# Changing a nanobody's interface with TonB

The target was the energy transducer TonB from Flavobacteriaceae, possibly a single domain of it: MSEKITAYVNKNFNKDLGSELGLSGINRINILFQINTKGDIVNIQARAPHPKLEEEAKAIIKSLPKMQPGTQRGKPVNVNYALPIIFQVQN

The starting binder was a nanobody: QVQLQESGGGLVQAGGSLRLSCAASGSISRMLYLGWYRQAPGKEREFVAAIINYGNIDYADSVKGRFTISRDNAKNTVYLQMNSLKPEDTAVYYCAVIDELDVDREYWGQGTQVTVSS

The predicted pose of the binder on its target:
Amino acid sequence: MSEKITAYVNKNFNKDLGSELGLSGINRINILFQINTKGDIVNIQARAPHPKLEEEAKAIIKSLPKMQPGTQRGKPVNVNYALPIIFQVQN
Amino acid sequence: QVQLQESGGGLVQAGGSLRLSCAASGSISRMLYLGWYRQAPGKEREFVAAIINYGNIDYADSVKGRFTISRDNAKNTVYLQMNSLKPEDTAVYYCAVIDELDVDREYWGQGTQVTVSS
Repeated sequence: MSEKITAYVNKNFNKDLGSELGLSGINRINILFQINTKGDIVNIQARAPHPKLEEEAKAIIKSLPKMQPGTQRGKPVNVNYALPIIFQVQN
Repeated sequence: QVQLQESGGGLVQAGGSLRLSCAASGSISRMLYLGWYRQAPGKEREFVAAIINYGNIDYADSVKGRFTISRDNAKNTVYLQMNSLKPEDTAVYYCAVIDELDVDREYWGQGTQVTVSS
């Protein structure tokens, strides 16, 4: 599950944004979100070196297709995800 | 704690090839970052190539089409195949990794010298 979401973020991330914002080198974005019992993605938070990177990451997560909810003992449950992303800024 | 050891550097004529290796003391299959940097005398360390976020490959523009990064998870080794070498590729080459379990910590090797004569 997390690897597919990571691949989606990488595919959709604006590769030039880091250099346009004056960043360099190895950078990190930490994304938190929840998939609720209906399969909706909610409570999206992102921490990055710049607010525009946080907004980009959140927008990409919001654009994910509807997910199947997690189950526990046969019942749907809320599932929290922590998704670290690395990006390389070339300058 | 991850230990990295680069090897495969040396002296080569312009137009030649070298393959660098970076052996890791632990599993590389879950690393978020597996990369190569280089530093020439009097210059800042610069990005060369990386495998990022479990599979995205990125290259510096100066090496695209000439260098290829790869990995062998069974041997816990990252490679940099360097073809069509130029004198400006002369540098100490460093490998670096970031473990998914501690994303704020970068591990670096001690470097291997590559010298390209004209």

Numbering runs sequentially along each chain, without an antibody scheme. The nanobody lay against target strand residues I26, R28, P84, I86 and Q88, while its CDR2 also reached helical T6 and N10 and loop residue Q90. All structures and binding effects here are a model's predictions, not measurements.

Each candidate carried changes to the nanobody and was compared with the baseline, the best design up to that point.

## L32A and Y54M

L32 in CDR1 rested on target P84 and I86, and Y54 in CDR2 on target T6. With L32A and Y54M, predicted binding was greatly diminished. The model could not place the candidate reliably, perhaps because alanine left a gap or methionine replaced the ring poorly.

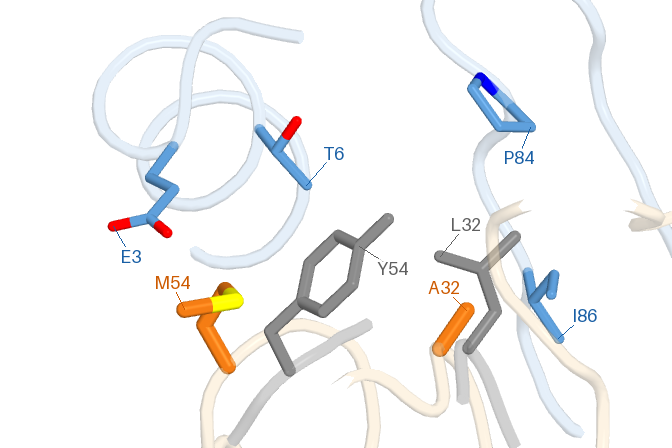
L32A and Y54M near target E3, T6, P84 and I86, with old side chains gray, new ones orange and target residues blue. In every panel, a dashed line is a polar contact in that particular model; only those that persist from model to model count as bonds in the text.

## N56D and E106D

N56 in CDR2 hydrogen-bonded to target N10, and E106 in CDR3 formed a salt bridge with target R28. Our model estimated that N56D with E106D diminished binding. No dependable pose emerged. The shorter acid at 106 may have reached the arginine less comfortably.

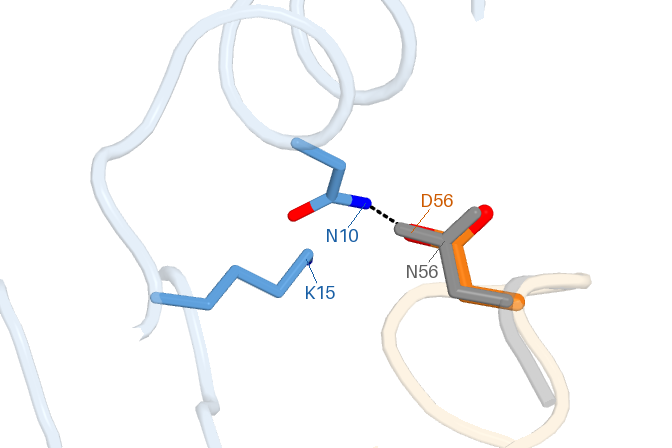
N56D beside target N10 and K15.

## I52D and Y59Q

In CDR2, I52 lay against target I86 and Q88, while Y59's backbone hydrogen-bonded to target Q90. The I52D, Y59Q candidate may well bind far less tightly than the baseline, by the model's estimate. Its placement was uncertain. Pressing a charge against a hydrophobic residue is usually costly, making I52D the likelier cause.

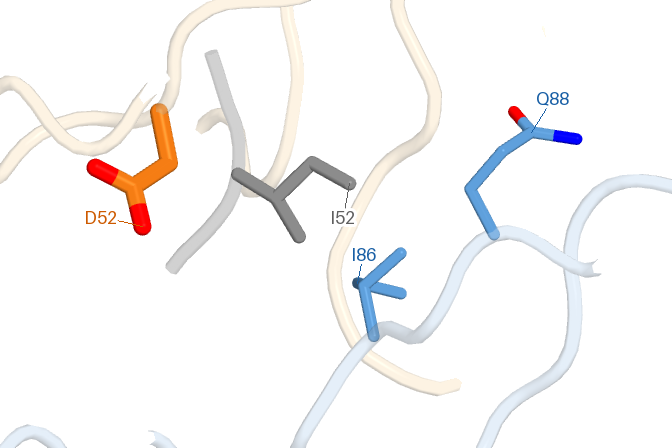
I52D, overlaid on the earlier pose, with target I86 and Q88.

## L32I, D58Q and V103F

L32 covered target P84 and I86, and D58 in CDR2 hydrogen-bonded to target Q90. V103 in CDR3 touched target P84 and made a backbone hydrogen bond to target R28. Relative to the baseline, L32I, D58Q and V103F together strengthened the predicted association, and all were carried forward.

I32 kept leucine's contacts, and the longer Q58 bonded to both Q88 and Q90 of the target. F103 retained the backbone bond and spread across target R28, N30, P84, I85 and I86. Broader burial and added hydrogen bonding probably helped, though their shares could not be separated.

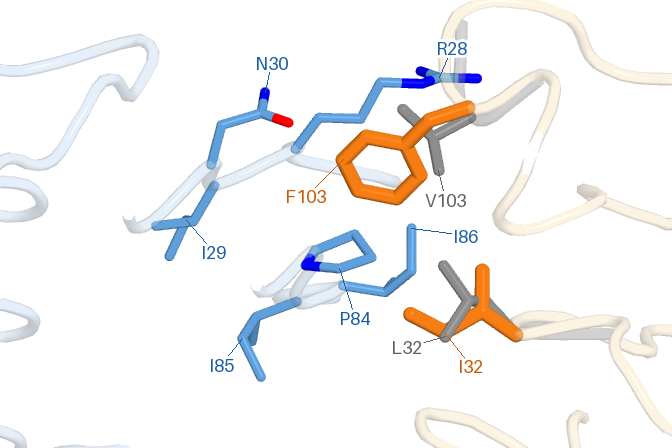
V103F and L32I among target R28, N30, P84, I85 and I86.

## I32V and F103D

I32 and F103 shared the hydrophobic patch around target P84 and I86. With I32V and F103D, modelled binding fell sharply, and no convincing pose remained. Shrinking one side chain and charging the other probably left that patch poorly covered.

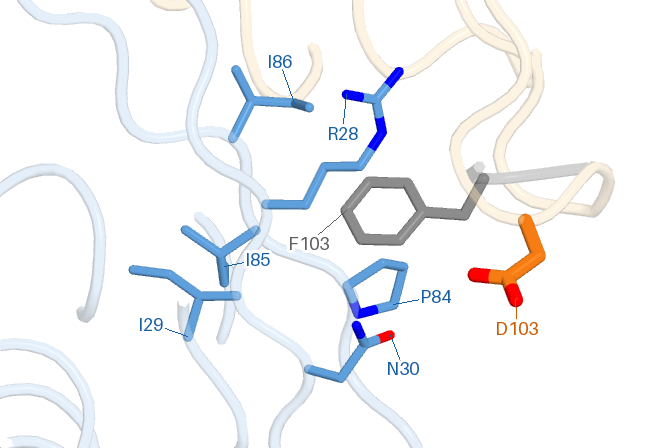
F103D, overlaid on the earlier pose, near target R28, N30, P84 and I86.

## N56D and R105Y

N56 lay against target N10 and hydrogen-bonded to it, while R105 in CDR3 only grazed target R28. Our model estimated that N56D with R105Y boosted binding, so this became the baseline.

D56 kept the same contacts and Y105 remained peripheral, leaving the gain unexplained by contacts. A more negative binder may suit this lysine- and arginine-rich target. The result also cast suspicion on E106D in the earlier N56D candidate.

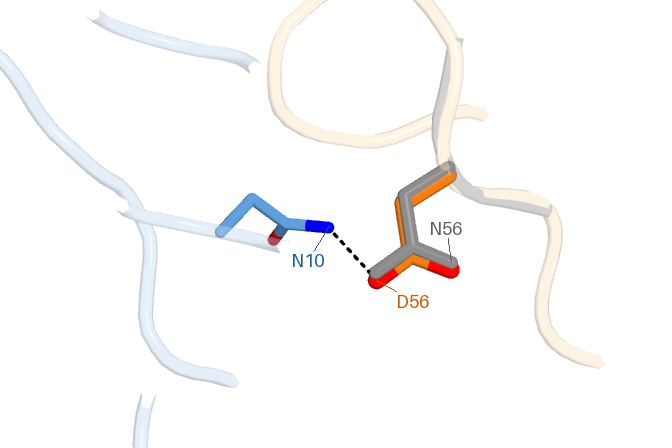
N56D beside target N10.

## I32K, I52T and D56Y

I32 and I52 both leaned on target I86, and D56 bonded to target N10. The candidate combining I32K, I52T and D56Y was expected to bind far less tightly. It had no reliable pose. Charge and polarity beside I86 were plausible causes, as was the bulky ring at 56.

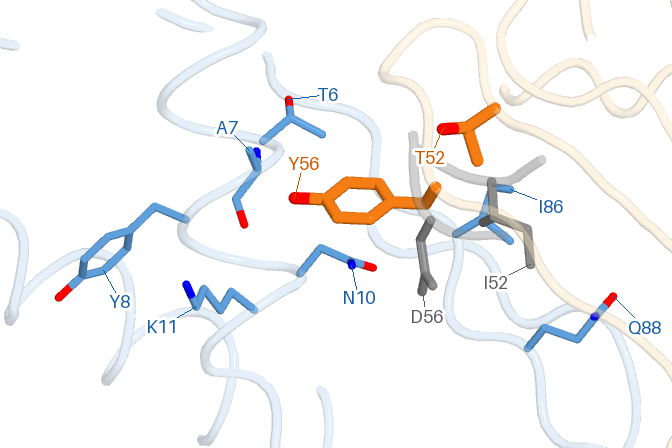
D56Y and I52T, overlaid on the earlier pose, near target N10, I86 and Q88.

## D56N, Y59H and E106D

D56 bonded to target N10, Y59's backbone to target Q90, and E106 paired with target R28. Relative to the baseline, D56N, Y59H and E106D greatly weakened the predicted association.

The backbone bond and salt bridge survived, but N56 only brushed N10. Binder Y33 also lost its packing against target Q88, and binder Q58 its bond to that residue, suggesting a wider loosening.

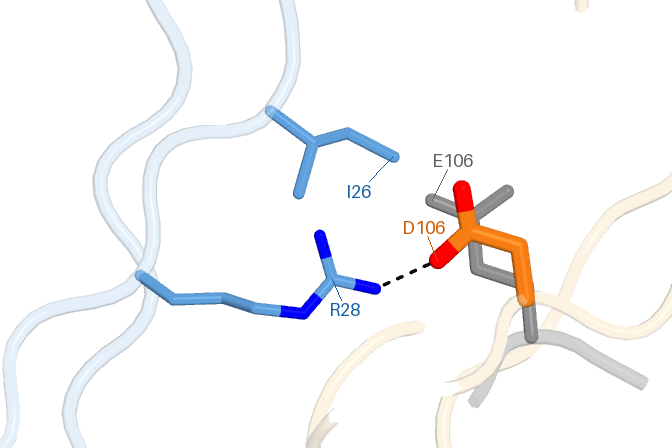
E106D with target I26 and R28.

## D56N and F103V

D56 engaged target N10, and F103 spanned target R28, N30, P84 and I86. With both reverted, by D56N and F103V, computed binding was much diminished.

N56 scarcely reached N10, and valine left N30 and I86 untouched. Binder Y37 gained a hydrogen bond to target Q88 as binder Q58 lost one. Reduced coverage at both changed positions probably contributed to the decline.

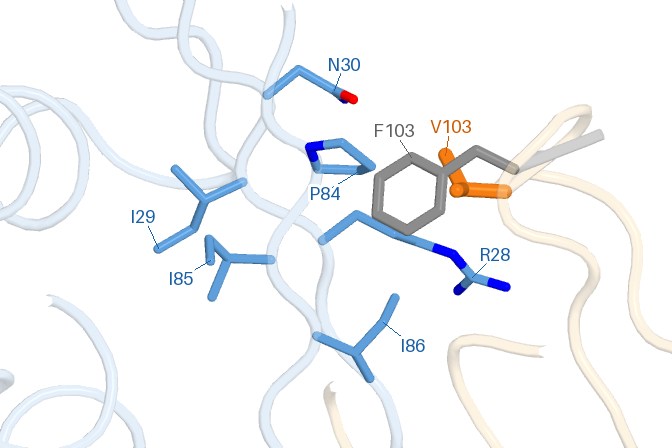
F103V near target R28, N30, P84 and I86.

## Y54P and E106D

Y54 rested on target T6, and E106 paired with target R28. Our model estimated that Y54P with E106D diminished binding severely.

The salt bridge persisted, but P54 touched target A7 instead. Neighboring binder N53 now bonded to target N10 through its backbone rather than its side chain, and binder I52 lost target Q88. Proline may have distorted CDR2, although E106D could share responsibility.

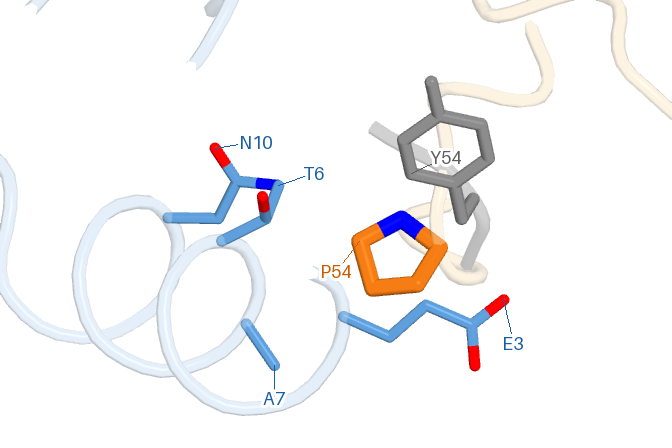
Y54P near target E3, T6, A7 and N10.

## I98V, E100D and F103Y

In CDR3, I98 contacted target I26, E100 grazed target P84, and F103 covered the strand surface. By prediction, the I98V, E100D, F103Y candidate may well bind much less tightly than the baseline.

Y103 kept the ring's contacts and added hydrogen bonds to the backbone of target I29 and I85. However, V98 hardly reached I26, D100 had no lasting contact, and binder Y54 left target T6. The new bonds apparently could not offset the lost packing or the cost of burying a hydroxyl.

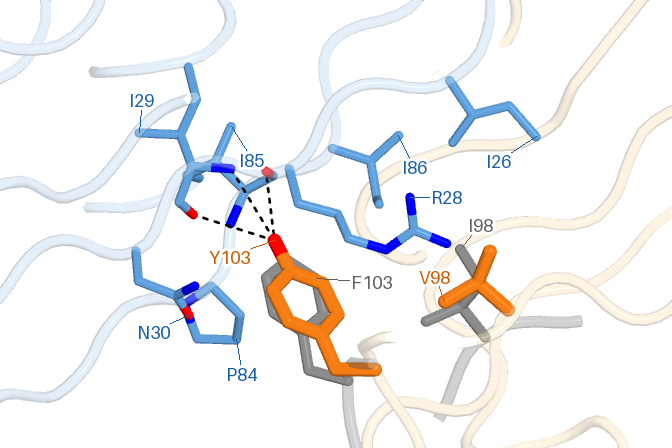
F103Y and I98V near target I26, R28, I29 and I85.

## I32L, Q58N and F103V

I32 and F103 met target P84 and I86, and Q58 bonded to target Q88. Relative to the baseline, I32L, Q58N and F103V greatly weakened the modelled association.

L32 kept the same partners, but the shorter N58 merely skimmed target Q90, and V103's packing shrank to P84. Lost reach at 58 and lost area at 103 were the likelier explanations.

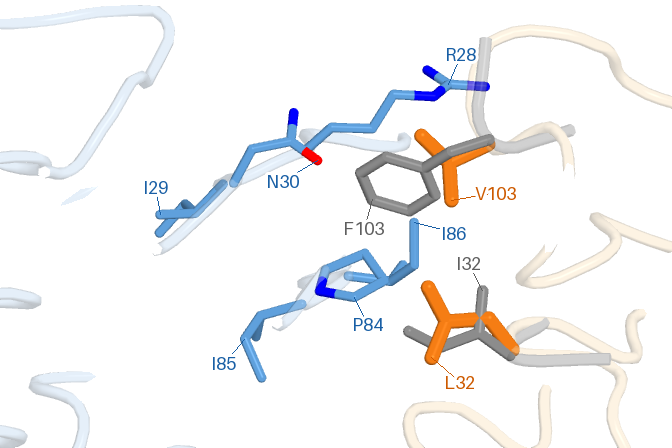
F103V and I32L near target R28, N30, P84 and I86.

## R30S and E100A

R30 in CDR1 had no persistent target contact, and E100 only brushed target P84. With R30S and E100A, predicted binding was enhanced, and both joined the baseline.

Neither residue gained a contact, so the cause was unclear. Removing flexible, charged side chains may have helped the loops settle.

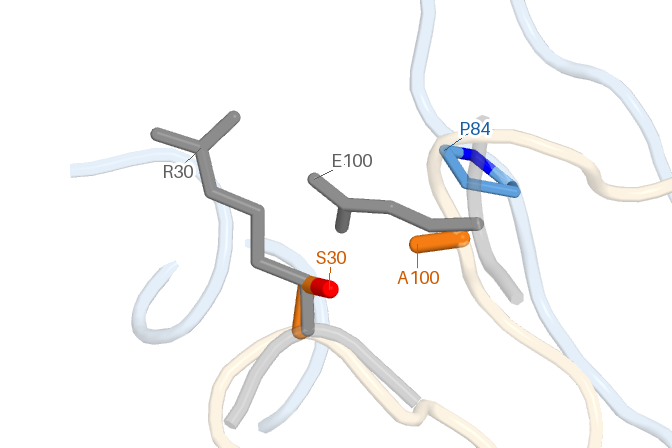
E100A and R30S with target P84.

## I32T and D104E

I32 sat on target P84 and I86, while D104 in CDR3 was marginally in touch with target R28. Our model estimated that I32T with D104E sharply diminished binding. It found no trustworthy pose. Threonine is branched like isoleucine, but smaller and polar, so it probably suited the patch poorly.

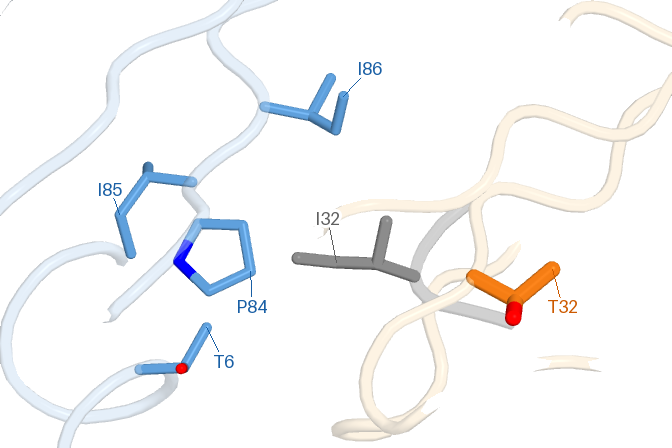
I32T, overlaid on the earlier pose, near target P84, I85 and I86.

## Y33I and E106Q

Y33 in CDR1 lay across target I26, I86 and Q88 and hydrogen-bonded to Q88, while E106 paired with target R28. The Y33I, E106Q candidate was expected to bind far less tightly, and its pose was unresolved. Isoleucine lacks the ring and hydroxyl, and glutamine cannot form a salt bridge, so either could have been responsible.

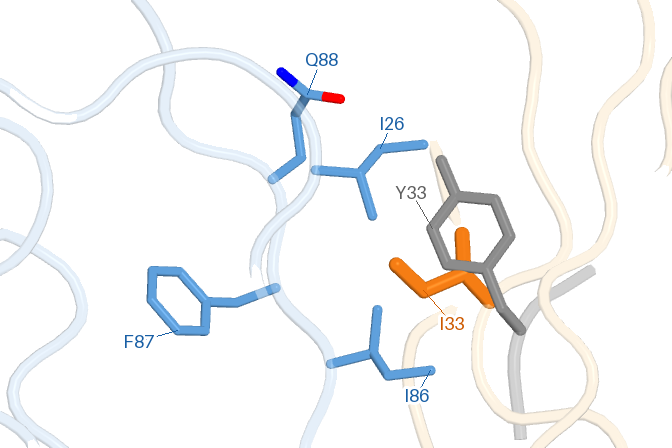
Y33I with target I26, I86, F87 and Q88.

## Y33H, N53L and Y105W

Y33 bridged target I26, I86 and Q88, and Y105 grazed target R28. N53 in CDR2 hydrogen-bonded to target N10 and the backbone of target I86. Relative to the baseline, Y33H, N53L and Y105W greatly weakened the predicted association.

The model could not settle on a pose. Leucine cannot make asparagine's side-chain bonds, and histidine offers less reach than tyrosine, so both were suspects.

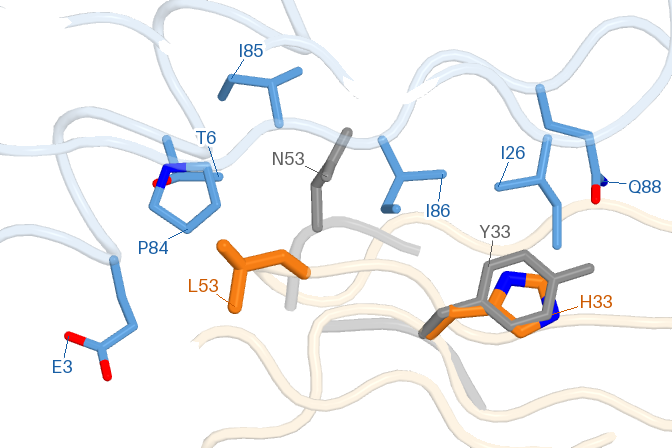
N53L and Y33H, overlaid on the earlier pose, near target T6, I26, I86 and Q88.

## The resulting design and what TonB favors

The best design carried R30S, L32I, N56D, D58Q, E100A, V103F and R105Y: QVQLQESGGGLVQAGGSLRLSCAASGSISSMIYLGWYRQAPGKEREFVAAIINYGDIQYADSVKGRFTISRDNAKNTVYLQMNSLKPEDTAVYYCAVIDALDFDYEYWGQGTQVTVSS

It was predicted to bind far better than the start, with a confidently modelled interface in which D56 also formed a salt bridge with target K15.

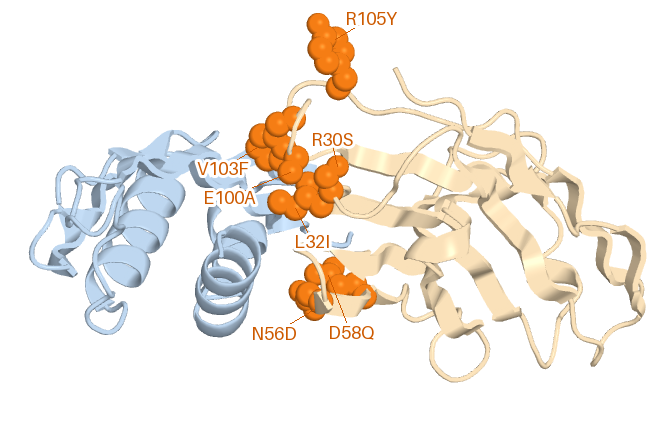
The final complex, with the target pale blue, the binder pale orange and side chains differing from the start as orange spheres.

Because changes came in groups, individual preferences remain inferences. The predictions favor hydrophobic cover over target I26, P84 and I86: isoleucine at binder positions 32, 52 and 98, tyrosine at 33 and phenylalanine at 103.

Around that core, they favor binder N53 and D56 facing target N10, Y54 against the helix, Q58 reaching target Q88 and Q90, and E106 pairing with target R28. Peripheral binder positions 30, 100 and 105 accepted change.

They argue against small, polar or charged replacements in the core, proline at 54, and shorter side chains at 58 or 106, even where a hydrogen bond is gained elsewhere or a salt bridge survives.